The target was a YCII-related domain-containing protein from Actinomycetes.

Target sequence: MEPALQETFLMERYWPGAGRADVATAEEHLCRAAGELSRDGIPIRIVSSTWVPADEVVLTLFEAGEEDDVLEVSRRGGYPFDRMQRVEVVTEASRRWRGYDEHVRYQAR

Starting nanobody, numbered sequentially like the target: QVQLVESGGALVQPGGSLRLSCAASGFTFSDYGSRWYRQAPGKEREWVAGMSFRAAYISYEDSVKGRFTISRDDARNTVYLQMNSLKPEDTAVYYCNVYIGRAYWGQGTQVTVSS

All structures and effects on binding described here were computed, and none was measured.

Round 1 introduced S52->N in the nanobody's CDR2 and was predicted to be strongly deleterious. The serine had rested against the target's F81 and hydrogen-bonded to its backbone. With asparagine there was no reliable model of the complex, which suggests that the longer amide did not fit so close to the target's main chain.

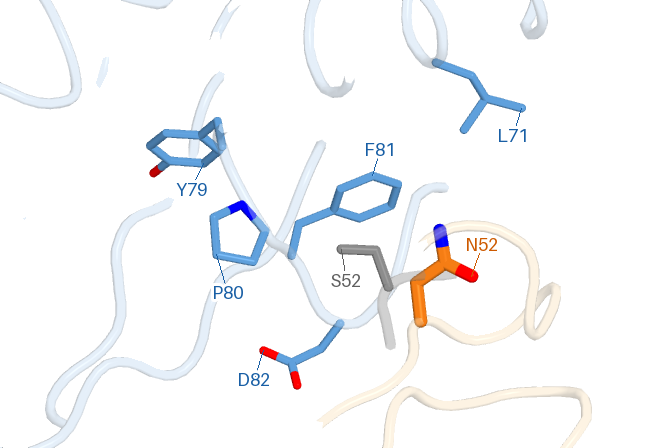
S52->N near the target's P80, F81 and D82, with the old side chain gray, the new one orange and target residues blue. Each close-up shows one of several predicted models, with close polar atoms joined by dashes; the discussion ignores those that don't recur across predictions.

Round 2 combined G33->H in CDR1 with F53->R and R54->N in CDR2, and came out far behind in the prediction. G33 and F53 had made backbone hydrogen bonds to the target's D82 and F81, respectively, while R54 had formed a salt bridge with its E67. The variant could not be placed with confidence, and this round alone could not apportion the blame.

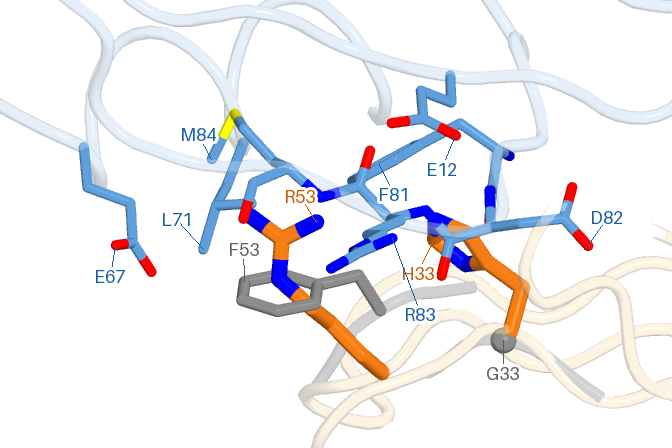
F53->R and G33->H laid onto the earlier design's pose, near the target's L71, F81, D82 and M84.

A56->G, in round 3, was predicted to be neutral. This CDR2 alanine had packed on the target's L71 and F81, and its backbone had hydrogen-bonded to R75. Glycine only grazed R75, so those contacts apparently mattered little. The starting nanobody remained the best design so far.

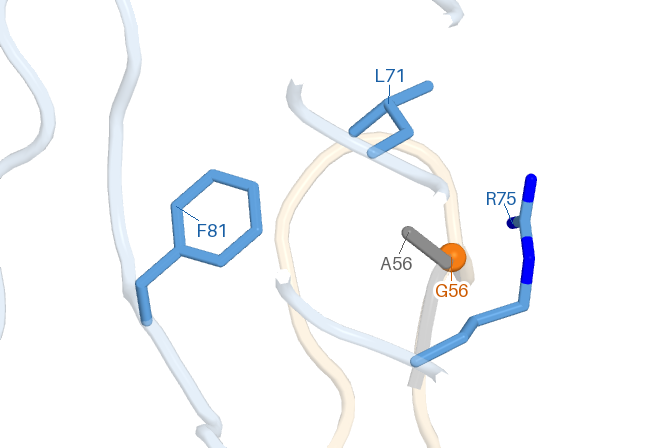
A56->G beside the target's L71, R75 and F81.

Round 4 brought together G33->N, S52->T and the CDR3 mutation Y99->F, with a strongly deleterious predicted effect. No dependable binding mode remained. The first two added bulk right beside the target's backbone, and the third removed the hydroxyl from a ring that had lain on the target's Y14, V57 and D82. Any of them could have been responsible.

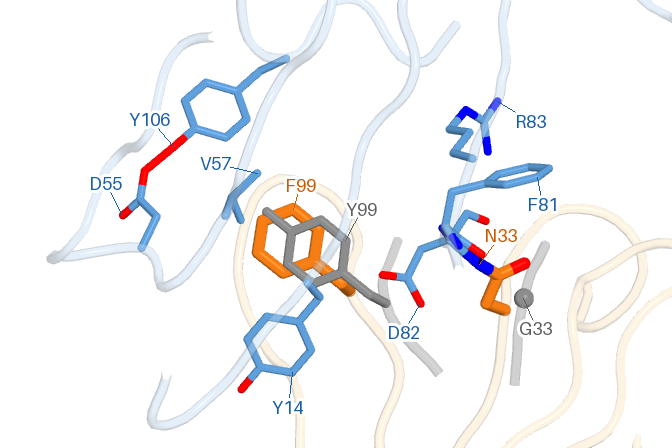
Y99->F and G33->N with the target's Y14, V57, F81 and D82.

Round 5 tested F53->R alone, and it fell far behind in the prediction. The phenylalanine had packed against the target's E67, L71, F81 and M84, whereas the arginine variant had no convincing placement. Despite the nearby glutamate, this patch is mostly hydrophobic and was probably a costly place to bury a charge. This mutation could have been enough to explain round 2.

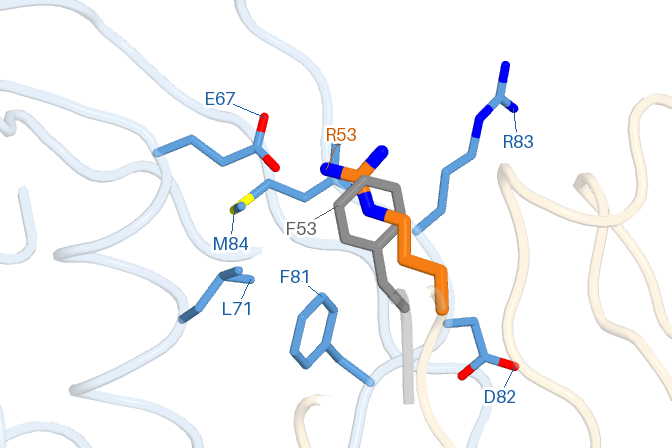
F53->R laid onto the earlier design's pose, among the target's E67, L71, F81 and M84.

In round 6, T28->L in CDR1 left the prediction about level. Neither threonine nor leucine made lasting contact with the target. The nanobody's Y32 picked up a hydrogen bond to the target's R83, but without a clear advantage, and the mutation was not kept.

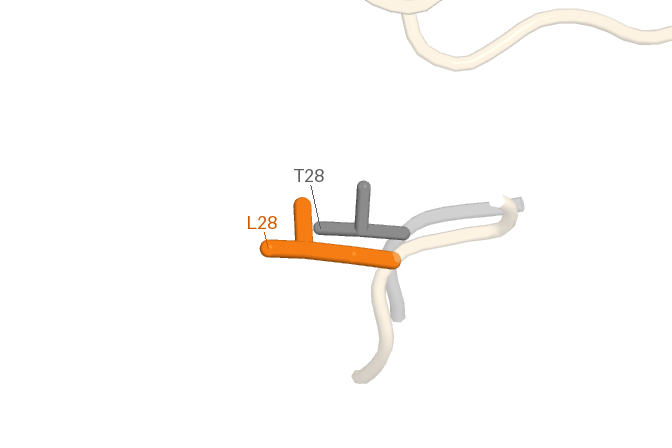
T28->L, with no target residue close enough to be drawn.

A103->F, in round 7, was predicted to be highly deleterious. The CDR3 alanine had sat against the target's Y14. Two aromatic rings can pack well, but here the complex could no longer be modelled reliably, possibly because a space that suited a methyl group was too tight for a ring.

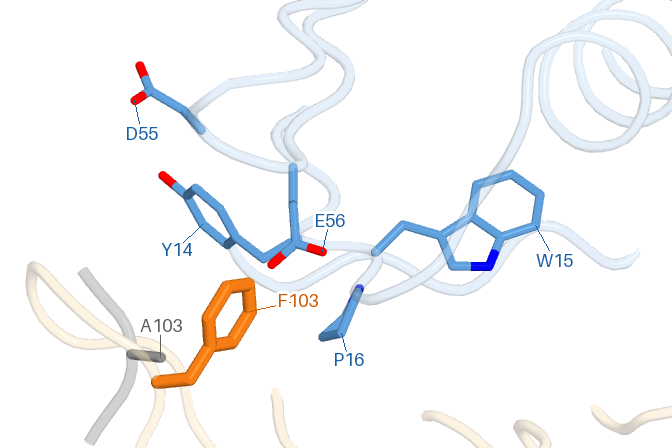
A103->F near the target's Y14, W15 and P16.

Round 8 made Y32->L in CDR1 and came out ahead in the prediction. Leucine packed on the target's R83, as tyrosine had, and the differences lay elsewhere. The nanobody's S52 shifted its packing from F81 to P80, its F53 exchanged E67 for D82, and its Y99 reached E12. The smaller side chain may have let the loops settle more comfortably. This became the best design so far.

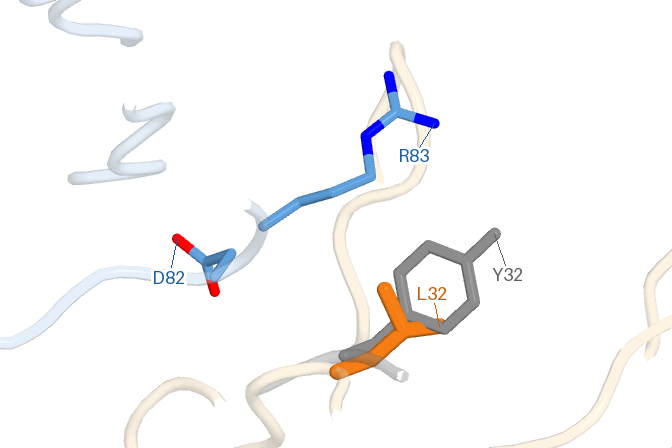
Y32->L beside the target's D82 and R83.

Round 9 added L32->W, G33->R and Y99->L to that design, and the predicted effect was severely deleterious. The variant had no trustworthy pose. It enlarged the CDR1 residues facing the target's R83 and D82 while removing the aromatic ring that had covered E12, Y14, V57 and D82, so crowding and lost packing were both plausible causes.

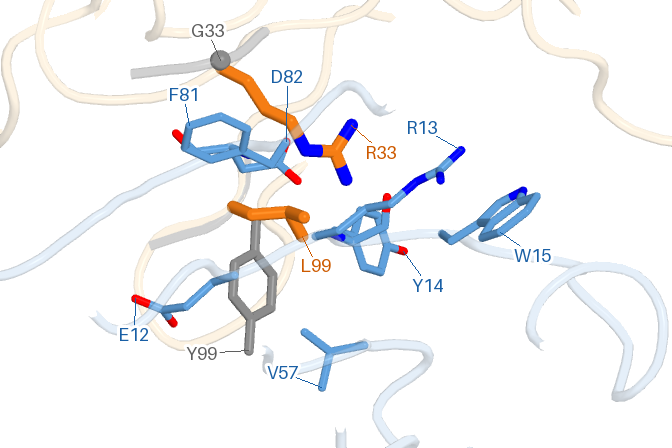
Y99->L and G33->R laid onto the earlier design's pose, near the target's E12, Y14, V57 and D82.

A103->V was predicted to be neutral in round 10. Valine kept alanine's contact with the target's Y14, although the nanobody's N97 lost its own contact with that ring. The position evidently tolerated a modest increase in size, but the best design so far retained alanine.

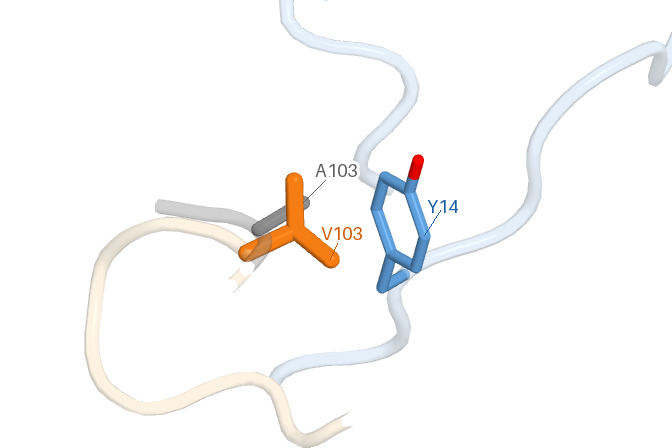
A103->V against the target's Y14.

Round 11 tried G33->K by itself and came out far behind in the prediction. Glycine had hydrogen-bonded to the target's D82, backbone to backbone. Lysine might have paired with that aspartate's side chain, yet no credible complex emerged. Main chains this close probably left no room for a long side chain, which may also have contributed in rounds 2, 4 and 9.

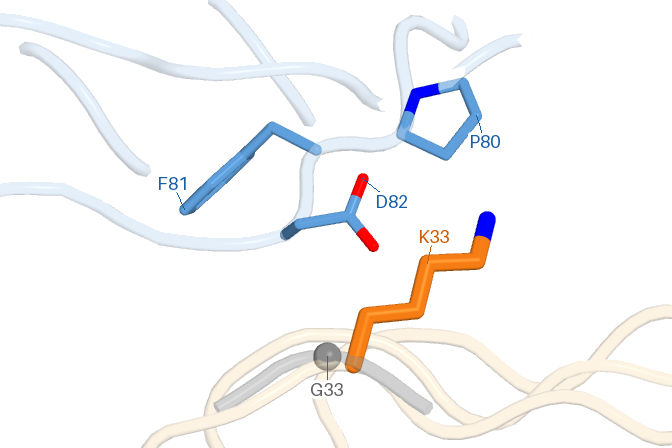
G33->K near the target's P80, F81 and D82.

In round 12, R54->K was neutral in the prediction and was not carried forward. Arginine had formed salt bridges with the target's E67 and D68 and packed on L71. Lysine kept the E67 and L71 contacts, suggesting that either long, positive side chain would serve and that the bridge to D68 was dispensable.

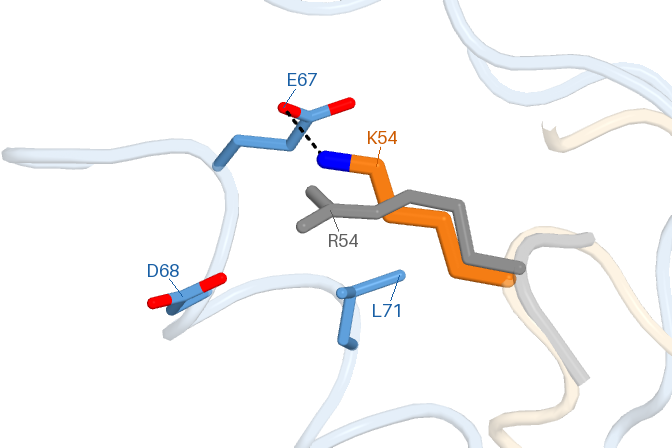
R54->K with the target's E67, D68 and L71.

Round 13 combined S30->R, F53->V and Y57->I, and was predicted to be beneficial. Position 30 in CDR1 made no steady contact before or after. V53 lost phenylalanine's contact with the target's L71 but still packed along F81 to M84 and kept the backbone hydrogen bond to F81. In CDR2, Y57 had touched the target's G78 and P80, and I57 added R75 and Y79.

Elsewhere, the nanobody's S52 lost its hydrogen bond to F81, its Y37 left P16 and its N97 left Y14. Compact, branched side chains may have fitted this surface better than rings, though no single mutation could be credited. All three entered the best design so far.

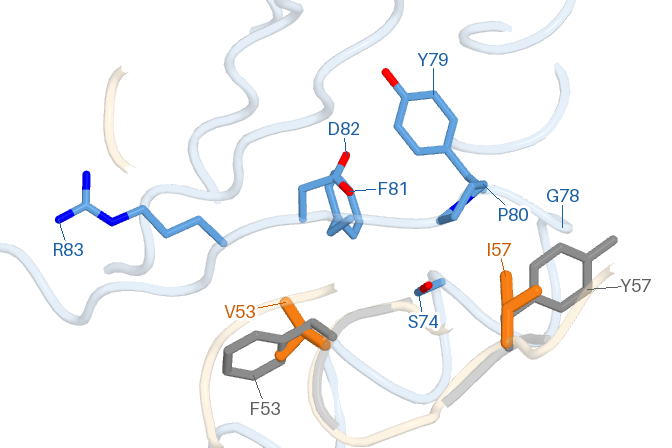
F53->V and Y57->I along the target's G78, Y79, P80, F81 and D82.

Round 14 returned to A103->V, which this time came out ahead in the prediction and was kept. Valine again packed on the target's Y14, just as alanine had. Farther away, the nanobody's V53 reached L71, and its D31 packed on M84 while approaching the like-charged E67. The local contact did not explain the difference from round 10, but the mutation's value seemed to depend on the rest of the design.

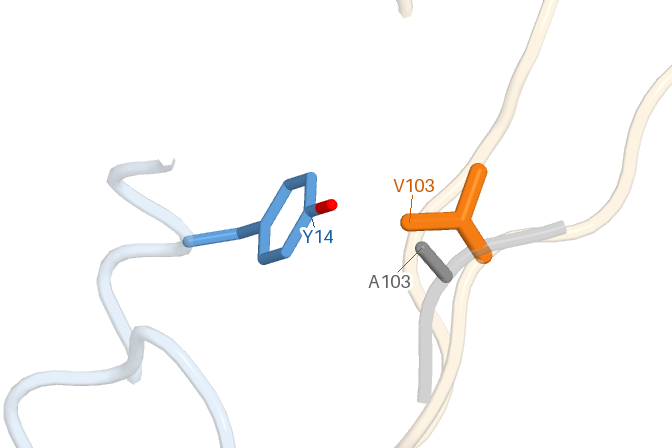
A103->V next to the target's Y14.

S52->R, in round 15, was predicted to be strongly deleterious. By now the serine packed on the target's P80 without its earlier hydrogen bond, yet replacing it still left no reliable complex. Together with round 1, this pointed to a lack of space as the likely constraint.

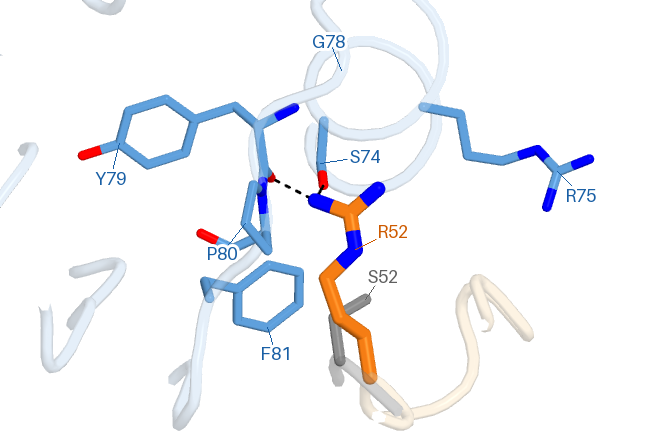
S52->R near the target's R75, Y79, P80 and F81.

Round 16 made D31->S in CDR1, with a neutral predicted effect. Serine preserved the packing and backbone hydrogen bond to the target's M84 and removed the negative charge near E67, while the nanobody's R54 lost contact with M84. Either the repulsion was mild or its relief was offset by that loss. D31 stayed.

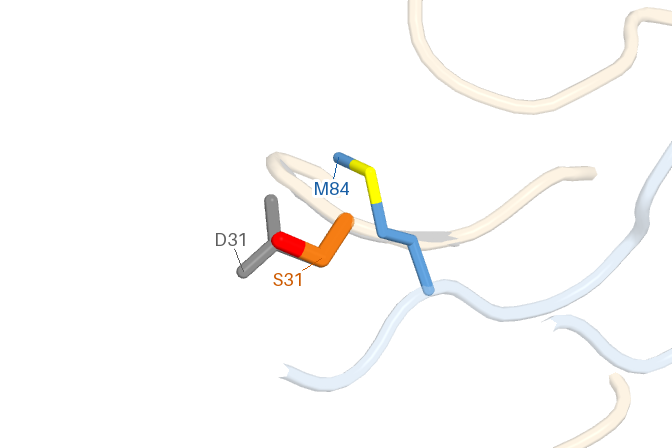
D31->S beside the target's M84.

Round 17 joined L32->F with Y99->R and G101->T in CDR3, and finished far behind in the prediction. L32 had packed on the target's R83, which G101 only brushed. Y99 had hydrogen-bonded to E12 and lain across E12, Y14, V57 and D82. The variant could not be positioned with confidence. Losing the tyrosine's broad contact was a plausible cause, but it was not tested separately.

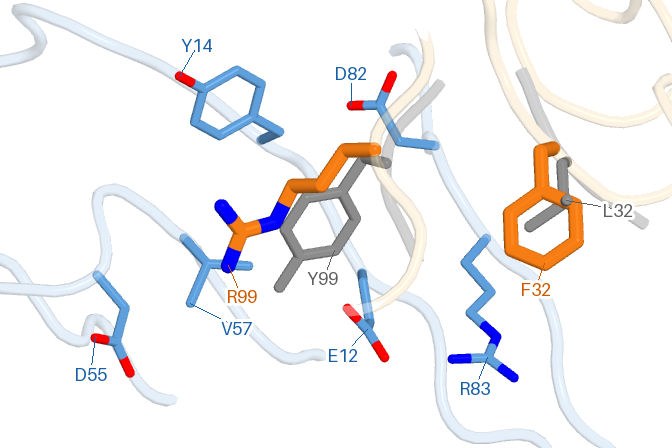
Y99->R and L32->F with the target's E12, Y14, V57, D82 and R83.

G33->A, in round 18, made no clear difference to the prediction. Alanine retained the backbone hydrogen bond to the target's D82 and added some packing against it. There seemed to be room for a methyl group but little to gain from it, so glycine remained.

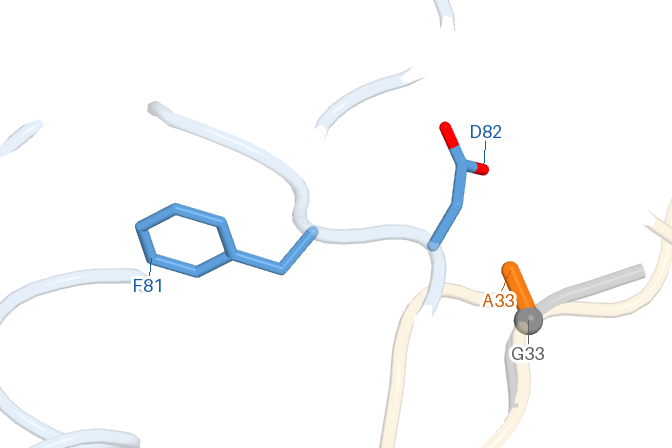
G33->A beside the target's F81 and D82.

Round 19 combined G33->I, A56->P and I100->V, and was predicted to be highly deleterious. G33 had supplied the backbone bond to the target's D82, whereas A56 only skimmed L71, S74 and R75, and I100 in CDR3 hardly reached R83. No dependable pose was found. Bulk at position 33 fitted the earlier pattern, although proline could also have distorted CDR2.

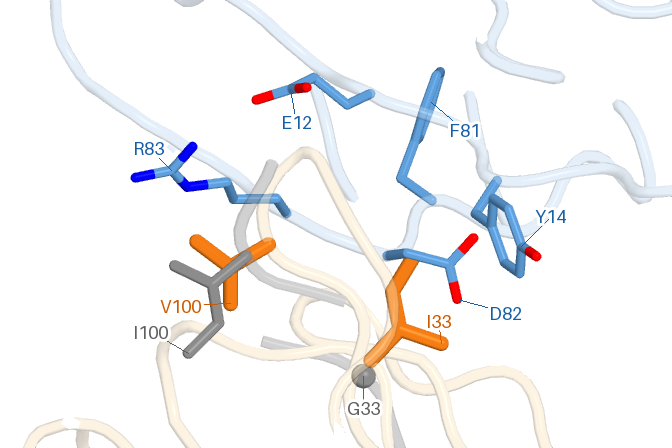
G33->I and I100->V laid onto the earlier design's pose, near the target's F81, D82 and R83.

The best design overall was the one from round 14, carrying S30->R, Y32->L, F53->V, Y57->I and A103->V. It came out far ahead of the starting nanobody in the prediction, with a confidently modelled interface.

Final sequence: QVQLVESGGALVQPGGSLRLSCAASGFTFRDLGSRWYRQAPGKEREWVAGMSVRAAIISYEDSVKGRFTISRDDARNTVYLQMNSLKPEDTAVYYCNVYIGRVYWGQGTQVTVSS

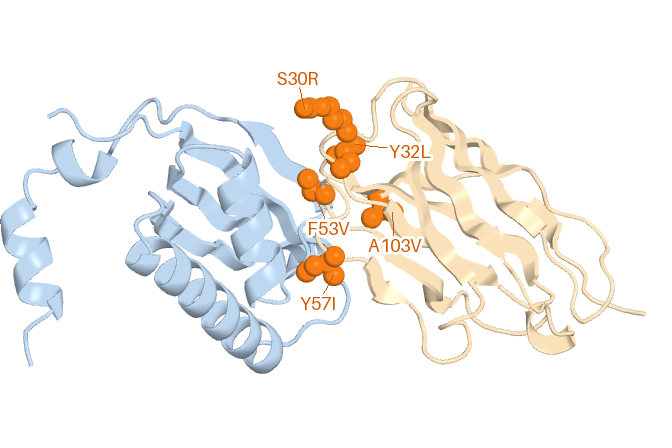
The whole final complex, with the target pale blue, the nanobody pale orange and side chains that differ from the start shown as orange spheres.

For this target, the predictions favored a binder that lay closely along the stretch from P80 to M84, with nanobody positions 53, 33 and 31 making backbone hydrogen bonds to the target's F81, D82 and M84, respectively. That close approach appeared to call for glycine or alanine at 33 and a small residue such as serine at 52. Around it, the preferred side chains were moderately sized and hydrophobic: leucine at 32 against the target's R83, valine at 53 against L71, F81 and M84, isoleucine at 57 over G78 to P80, and valine at 103 against Y14. The choices at 53 and 57 were supported only as part of a combination.

The modelled interface also paired arginine or lysine at nanobody position 54 with the target's E67. The nanobody's R35 bridged to D82 and hydrogen-bonded to the backbone of Y14, while its Y99 covered E12, Y14, V57 and D82. Both looked worth preserving, although R35 was never mutated and Y99 never alone. The predictions most clearly disfavored long side chains at 33, asparagine or arginine at 52, arginine at 53 and phenylalanine at 103.